Minibinder design against a BolA family regulator

The target is a bacterial BolA family transcriptional regulator.

Target sequence: MTMAATIEDKLTAALSPERLEVEDQSHQHAGHAGAREGGESHFAVIIVADIFQGMSRLARQRLVNETLQVELAGAIHALSIRAITPDEVR

Starting minibinder: QDYLTVEQEKNGNKLIMELEFEDDVLDLHQYIIDPKGFKPGKFSFKDYDKGFDLLEKKLKEKEQ

Here is the predicted structure of the unmutated complex.
Amino acid sequence: MTMAATIEDKLTAALSPERLEVEDQSHQHAGHAGAREGGESHFAVIIVADIFQGMSRLARQRLVNETLQVELAGAIHALSIRAITPDEVR
Amino acid sequence: QDYLTVEQEKNGNKLIMELEFEDDVLDLHQYIIDPKGFKPGKFSFKDYDKGFDLLEKKLKEKEQ
Repeated sequence: MTMAATIEDKLTAALSPERLEVEDQSHQHAGHAGAREGGESHFAVIIVADIFQGMSRLARQRLVNETLQVELAGAIHALSIRAITPDEVR
Repeated sequence: QDYLTVEQEKNGNKLIMELEFEDDVLDLHQYIIDPKGFKPGKFSFKDYDKGFDLLEKKLKEKEQ
């Protein structure tokens, strides 16, 4: 299972998002300081979920980080998070 | 665009956590700077959790 698939599975199971986008951005950081380390180290997440309703924006991102704590302590080198409610998308 | 950034250093590596404000959207960017290209003693979840506490403090200061 790829790291992107792991992130997707864990966020889906924990947060029941209406929409989830996980992008592996590792190739965009290849080269100089962002040396290739086997790929799958840089990710961007856009997650739309009802569970964020009534939560501060920082609290939403803390919740995403908590869900992914094993991955953040391991292979993830960079993670960008956009956490929004369905009403904010409309 | 406005940014709030916090930085922690551990064993020569840096953990950067950055809030980017774009109208009604808040993005969090998290990344590790490893200038020597090896990763002894990577950051733990407690380090990320501390980073959120620091960001929250800076955010409250900005709102005042």

Nothing here is measured; all structures and binding effects are computational predictions.

Trial 1 swaps Val25 to Ile in the binder's third strand, where valine rests against target Arg82. The predicted verdict is beneficial, and the variant becomes the current lead. Ile25 keeps that contact and also reaches target Ile84, probably because its extra carbon extends the nonpolar surface.

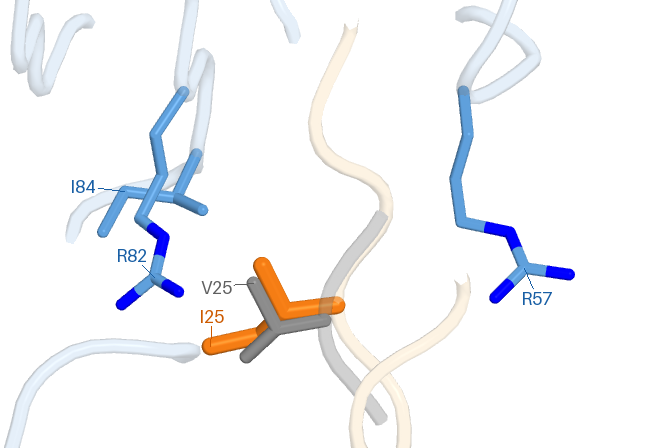
Val25 to Ile, with the old side chain gray, the new one orange, and target Arg57, Arg82 and Ile84 blue. Only one of the repeated predictions is pictured each time, with dashes for its possible hydrogen bonds; only those that persist from model to model count as bonds in the text.

Trial 2 swaps Gln30 to Asp, Phe45 to Thr and Phe52 to Glu. Gln30, in the third strand, hydrogen-bonds to target Asn65 and Leu79. On the binder's helix, Phe45 meets target Glu66 and Gln69, while Phe52 covers target Leu58, Gln61, Arg62 and Asn65. Modelled binding falls far below the current lead's. No reliable pose emerges, perhaps because small or acidic side chains cannot replace the aromatic packing.

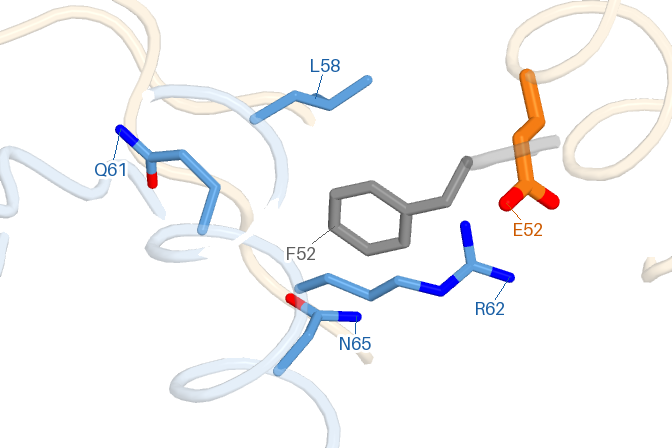
Phe52 to Glu, overlaid on the earlier pose, with target Leu58, Gln61, Arg62 and Asn65.

Trial 3 swaps Asp24 to Pro in a binder loop that makes a backbone hydrogen bond to target Arg57. The variant is expected to bind much more weakly than the current lead. It cannot be placed with confidence. Proline restricts the backbone, but the contacts do not explain the loss.

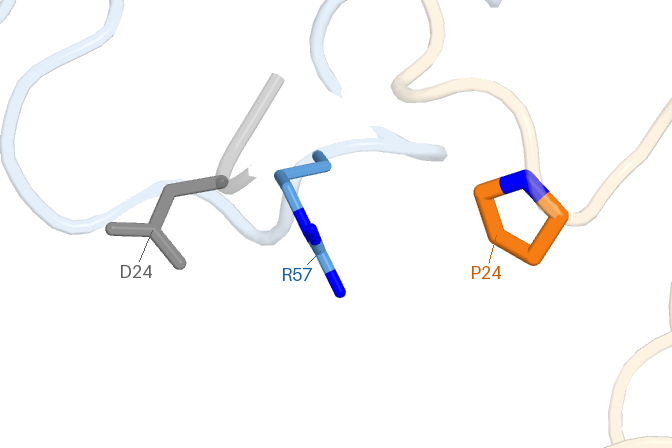
Asp24 to Pro, overlaid on the earlier pose, with target Arg57.

Trial 4 swaps Ile25 to Tyr, Leu26 to Gln and Asp49 to Tyr. Ile25 touches target Arg82 and Ile84, and Leu26 target Arg57 and Gln61. Helix residue Asp49 pairs with target Arg62 but sits near the like-charged Glu66. In predicted binding, this is a large step backward. The pose is uncertain; disrupted strand packing or the missing salt bridge could be responsible.

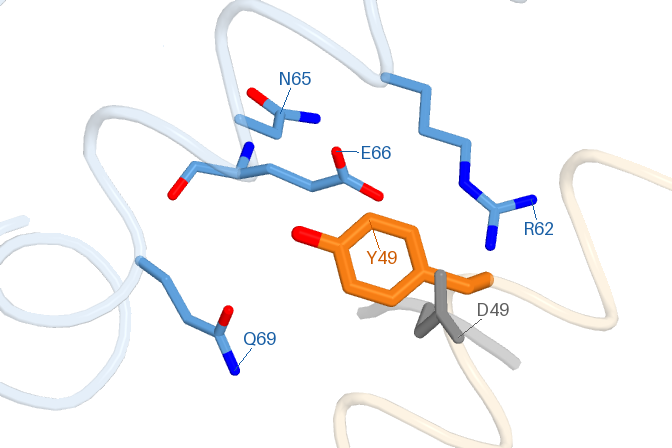
Asp49 to Tyr, with target Arg62, Asn65, Glu66 and Gln69.

Trial 5 swaps Leu28 to Ala, Phe38 to Tyr and Phe43 to Ser. Strand residue Leu28 lies against target Gln61 and Ile81. In the following loop, Phe38 meets target Ala75 and His77, and Phe43 grazes target Leu72 and Ala73. The computed verdict is detrimental. Ala28 keeps its backbone bond to target Ile81 but loses the side-chain contact, and both loop positions disengage, so thinner packing is the likely cost.

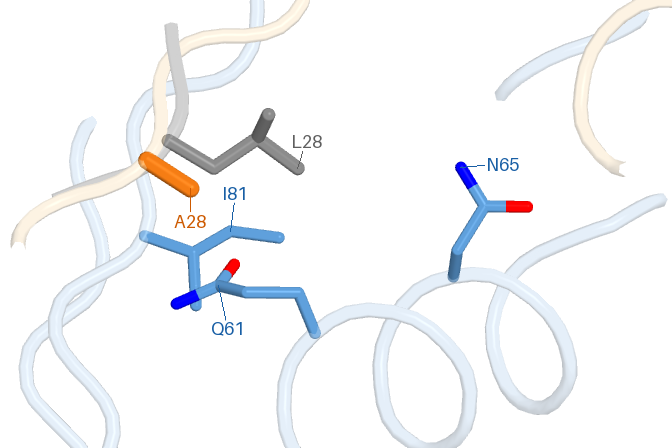
Leu28 to Ala, with target Gln61, Asn65 and Ile81.

Trial 6 swaps Asp24 to Pro, Leu26 to Met and Asp34 to Pro. Asp24 bonds to target Arg57, Leu26 contacts target Arg57 and Gln61, and loop residue Asp34 has no steady partner. The variant outperforms the current lead in modelled binding and replaces it. Pro24 and Met26 keep the old contacts, and Met26 adds target Leu58. Binder Leu55 also settles against that leucine, and binder Pro40 against target His77. Since Pro24 alone fared badly, its effect appears to depend on the accompanying swaps.

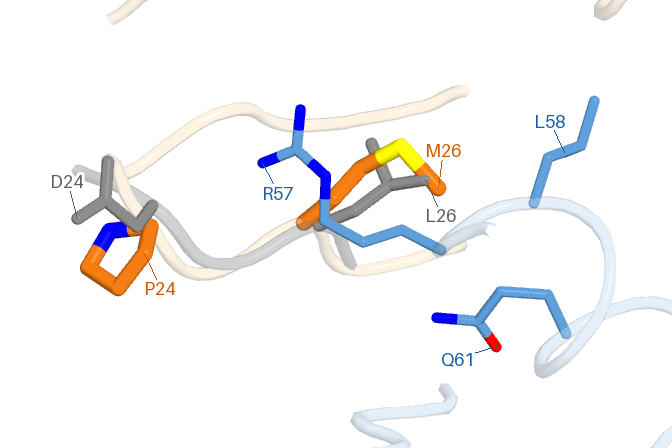
Leu26 to Met and Asp24 to Pro, with target Arg57, Leu58 and Gln61.

Trial 7 swaps Leu28 to Arg, Phe43 to Leu and Phe45 to Gly. Leu28 contacts target Gln61 and Ile81, Phe43 brushes target Leu72 and Ala73, and Phe45 meets target Glu66 and Gln69. Much weaker binding than the current lead's is expected. The binder adopts a different pose in which neither Arg28 nor Gly45 holds a contact. A long, charged side chain probably fits poorly where leucine sat.

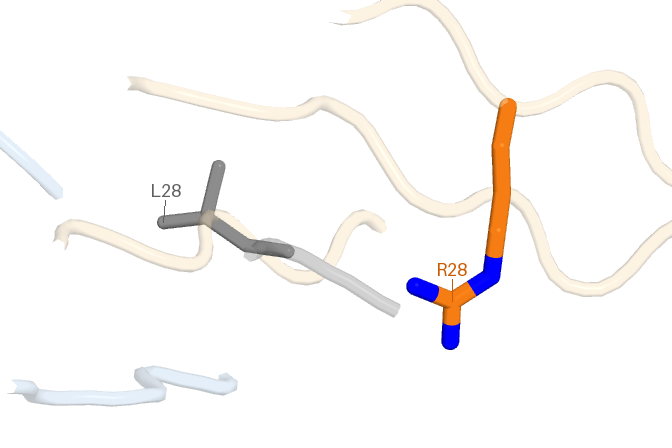
Leu28 to Arg, with the old binder overlaid on the new pose and no target residue near enough to draw.

Trial 8 swaps Asp27 to Asn, Gln30 to His and Phe43 to Asn. Strand residue Asp27 forms a salt bridge with target Arg82, Gln30 bonds to target Asn65 and Leu79, and Phe43 skims target Leu72 and Ala73. For predicted binding, this is a major setback. His30 keeps the bonds and adds packing, while Asn27 trades the salt bridge for a hydrogen bond. The lost charge pairing is a plausible cause, though not isolated.

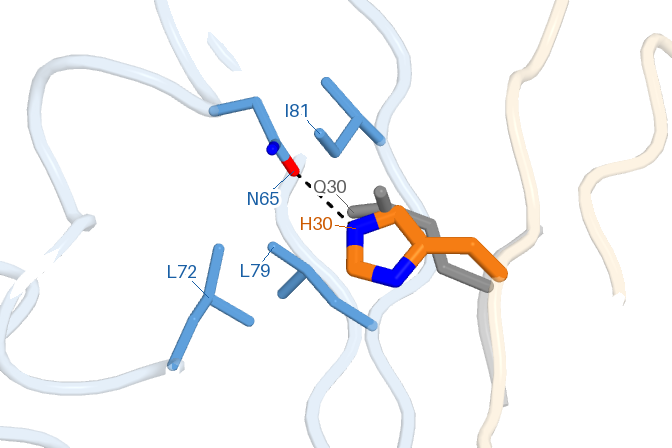
Gln30 to His, with target Asn65, Leu72, Leu79 and Ile81.

Trial 9 swaps Gln30 to Met, Tyr48 to Ser and Asp53 to Ile. Gln30 bonds to target Asn65 and Leu79; on the helix, Tyr48 leans on target Leu72 and Asp53 pairs with target Arg62. The predicted verdict is strongly detrimental. No dependable pose results, possibly because an aromatic contact and a salt bridge go together.

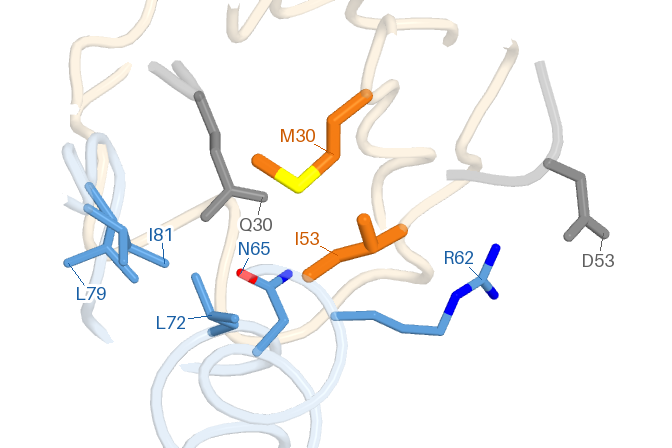
Gln30 to Met and Asp53 to Ile, overlaid on the earlier pose, with target Arg62, Asn65, Leu72, Leu79 and Ile81.

Trial 10 swaps Asp27 to Asn, Phe43 to Met and Phe52 to Glu. Asp27 pairs with target Arg82, Phe43 grazes target Leu72 and Ala73, and Phe52 spans the target helix from Leu58 to Asn65. In computed binding, the variant badly underperforms the current lead. Its placement is unresolved. Asn27 and Glu52 each recur from earlier losses, making both suspects.

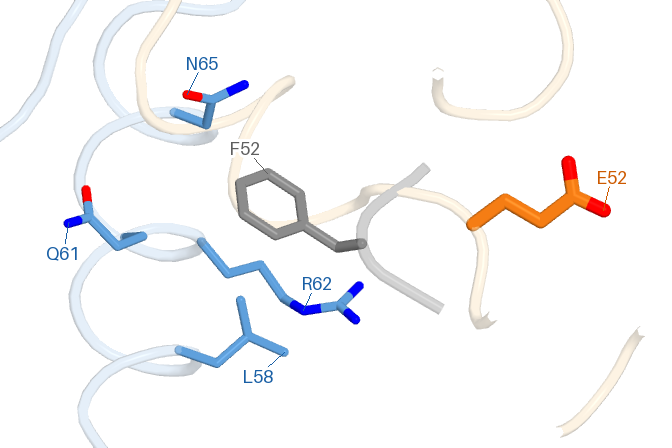
Phe52 to Glu, overlaid on the earlier pose, with target Leu58, Gln61, Arg62 and Asn65.

Trial 11 swaps Pro40 to Val, at a loop position resting on target His77. The variant is predicted to bind far more weakly than the current lead. No trustworthy pose is found. Proline's rigid ring may hold this loop in a shape that suits the target.

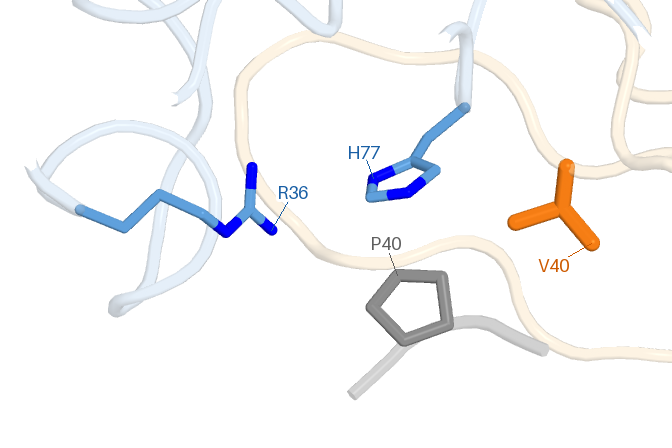
Pro40 to Val, overlaid on the earlier pose, with target Arg36 and His77.

Trial 12 swaps His29 to Lys, Gln30 to Met and Phe52 to Tyr. His29 hydrogen-bonds to target Ser80, Gln30 bonds to target Asn65 and Leu79, and Phe52 covers the target helix. In modelled binding, this is a step backward. Tyr52 keeps its packing and adds hydrogen bonds, and Met30 nestles against target Leu79 and Ile81, but Lys29 loses the bond to target Ser80. That loss, or the cost of burying a hydroxyl, may outweigh the gains.

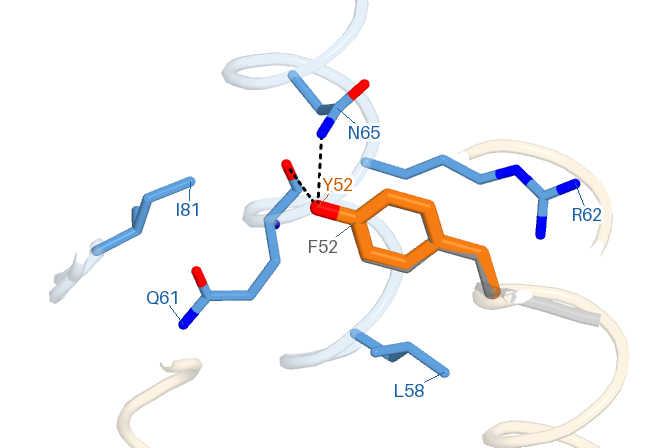
Phe52 to Tyr, with target Leu58, Gln61, Arg62, Asn65 and Ile81.

Trial 13 swaps Asp23 to Gly, Gln30 to Ile and Asp49 to Ser. Loop residue Asp23 has no stable contact, Gln30 bonds to target Asn65 and Leu79, and Asp49 pairs with target Arg62. The computed verdict is beneficial, and this becomes the current lead. Ile30 keeps only the backbone bond to target Leu79. Ser49 gives up the salt bridge, but binder Glu56 now pairs with target Arg62, and binder Tyr48 bonds to the backbone of target Leu72. Isoleucine's preference for strands may steady the pairing.

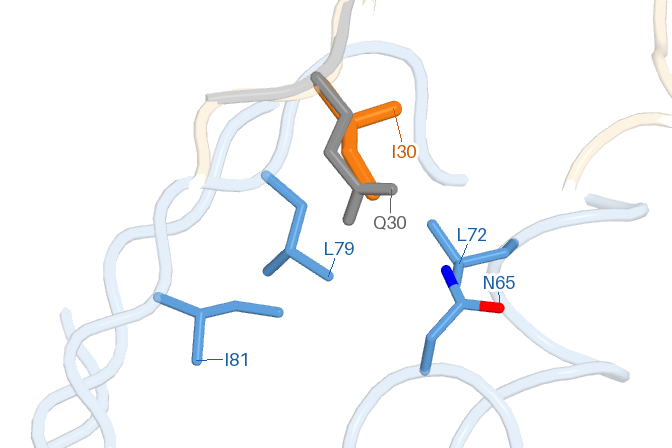
Gln30 to Ile, with target Asn65, Leu72, Leu79 and Ile81.

Trial 14 swaps Ile32 to Pro, where the third strand bonds backbone to backbone with target His77. Predicted binding trails the current lead's by a wide margin. Pro32 touches the histidine but loses the bond, probably because proline lacks an amide hydrogen and distorts strands.

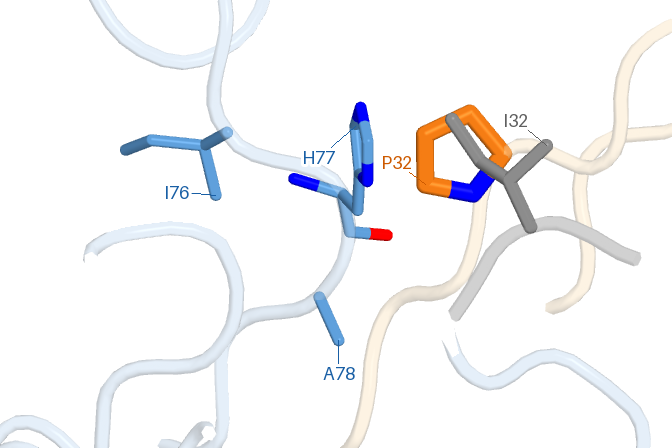
Ile32 to Pro, with target Ile76, His77 and Ala78.

Trial 15 swaps Leu19 to Val in the second strand, Met26 to Tyr in the third and Leu55 to Val in the helix. All touch target Leu58, Leu55 only lightly, and Met26 also contacts target Arg57 and Gln61. Binding is expected to be much weaker than the current lead's. Val55 packs against target Leu58, but Val19 falls short of it and Tyr26 bonds to its backbone instead, dropping the bond to target Gln61. The nonpolar cluster around this leucine probably loosens.

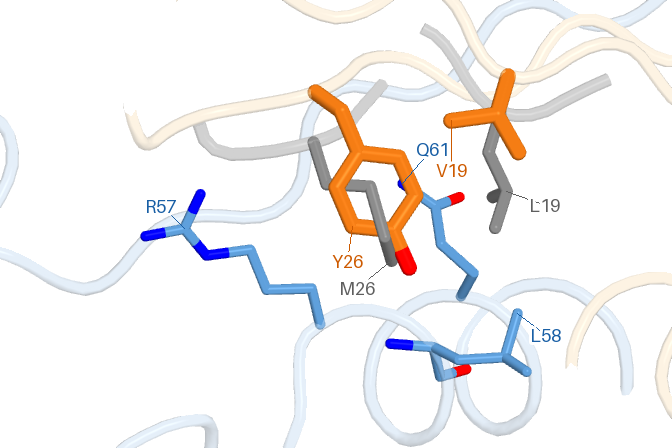
Met26 to Tyr and Leu19 to Val, with target Arg57, Leu58 and Gln61.

Trial 16 swaps Ile30 to Gln, restoring the original residue where isoleucine makes only a backbone bond to target Leu79. In predicted binding, this is a step down from the current lead. The hydrogen bond to target Asn65 returns, while binder Tyr48 and Glu56 lose their recently gained bonds. Isoleucine itself therefore helps here, perhaps by setting the strand's shape.

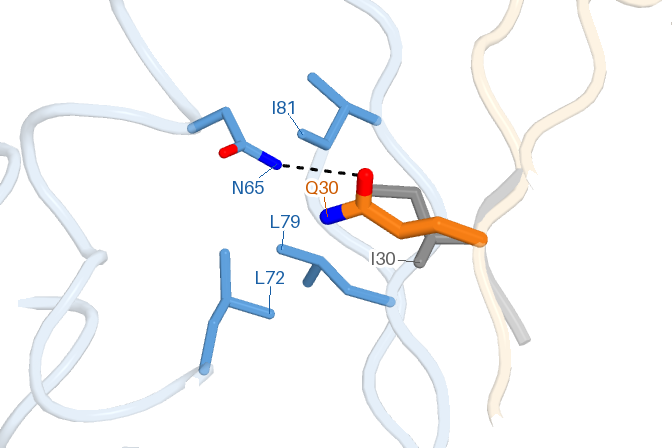
Ile30 to Gln, with target Asn65, Leu72, Leu79 and Ile81.

Trial 17 swaps Gly37 to Ser, Pro40 to Arg and Phe45 to Tyr. Loop residue Gly37 has no lasting contact, Pro40 touches target His77, and Phe45 meets target Glu66 and Gln69. The modelled verdict is detrimental. Arg40 and Tyr45 keep their packing and add hydrogen bonds to target His77 and Glu66, respectively. The contacts do not explain the decline, though a looser loop without proline might.

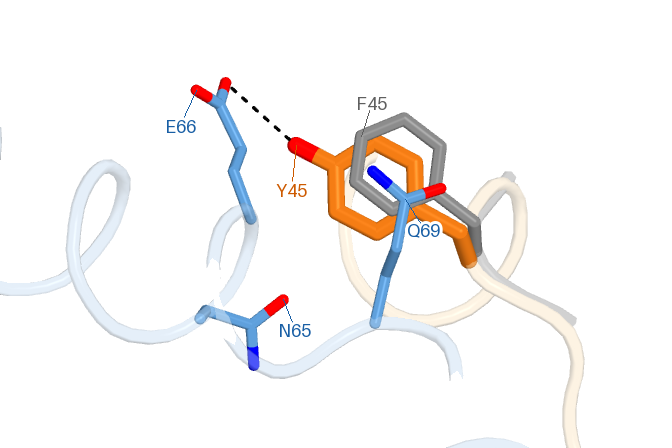
Phe45 to Tyr, with target Asn65, Glu66 and Gln69.

Trial 18 swaps Phe45 to Pro, early in the helix and against target Glu66 and Gln69. Computed binding parallels that of the current lead, which stays. Pro45 retains only target Gln69, while contacts elsewhere come and go. Proline is often tolerated in a helix's first turn, and the aromatic ring seems dispensable.

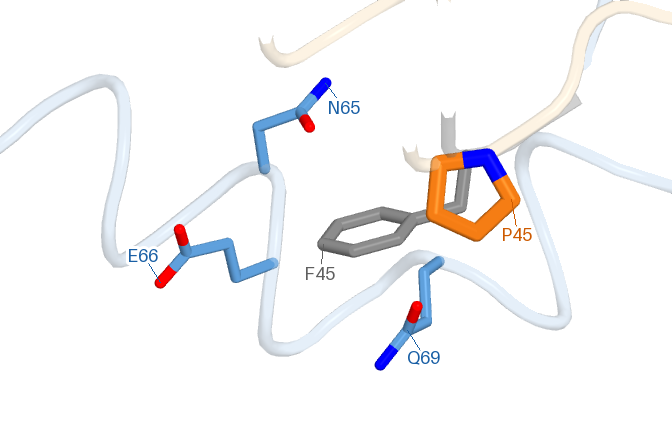
Phe45 to Pro, with target Asn65, Glu66 and Gln69.

Trial 19 swaps Phe52 to Arg, replacing the ring that covers target Leu58, Gln61, Arg62 and Asn65. The variant is expected to bind far more weakly than the current lead. Arg52 loses target Leu58 and Gln61 and sits close to target Arg62, so lost packing and charge repulsion probably combine.

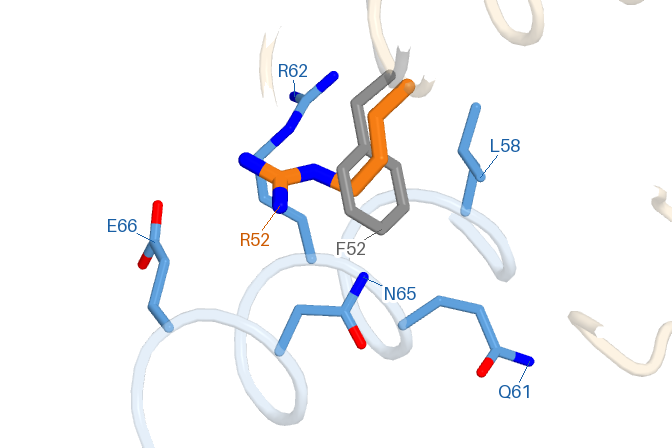
Phe52 to Arg, with target Leu58, Gln61, Arg62, Asn65 and Glu66.

The best design comes from trial 13 and carries Asp23 to Gly, Asp24 to Pro, Val25 to Ile, Leu26 to Met, Gln30 to Ile, Asp34 to Pro and Asp49 to Ser. Its predicted binding is far better than the starting design's, and its interface is modelled with confidence.

Final sequence: QDYLTVEQEKNGNKLIMELEFEGPIMDLHIYIIPPKGFKPGKFSFKDYSKGFDLLEKKLKEKEQ

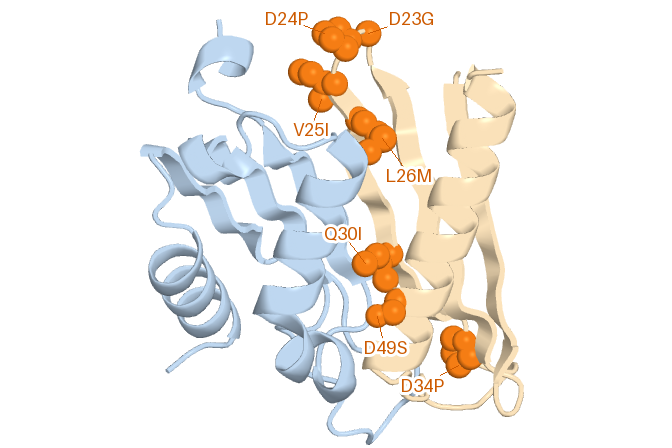
The final complex, with the target pale blue, the binder pale orange and side chains changed from the start as orange spheres.

The predictions favor a binder strand whose positions 28, 30 and 32 pair backbone to backbone with target Ile81, Leu79 and His77. Along it they prefer isoleucine at 25 and 30 and, judging from combined swaps, leucine at 28 and histidine at 29. Binder Phe52, Met26 and Leu19 supply nonpolar cover for target Leu58, binder Tyr48 meets target Leu72, and binder Pro40 rests on target His77. Acidic binder residues answer the target's arginines, with Glu22 and Asp27 facing Arg82, and Asp53 and Glu56 facing Arg62.

The predictions disfavor proline at binder position 32, replacing Pro40, and charge at 52 or, less certainly, 28. They also give little reason to chase extra side-chain hydrogen bonds, since several variants gain them and still lose predicted binding.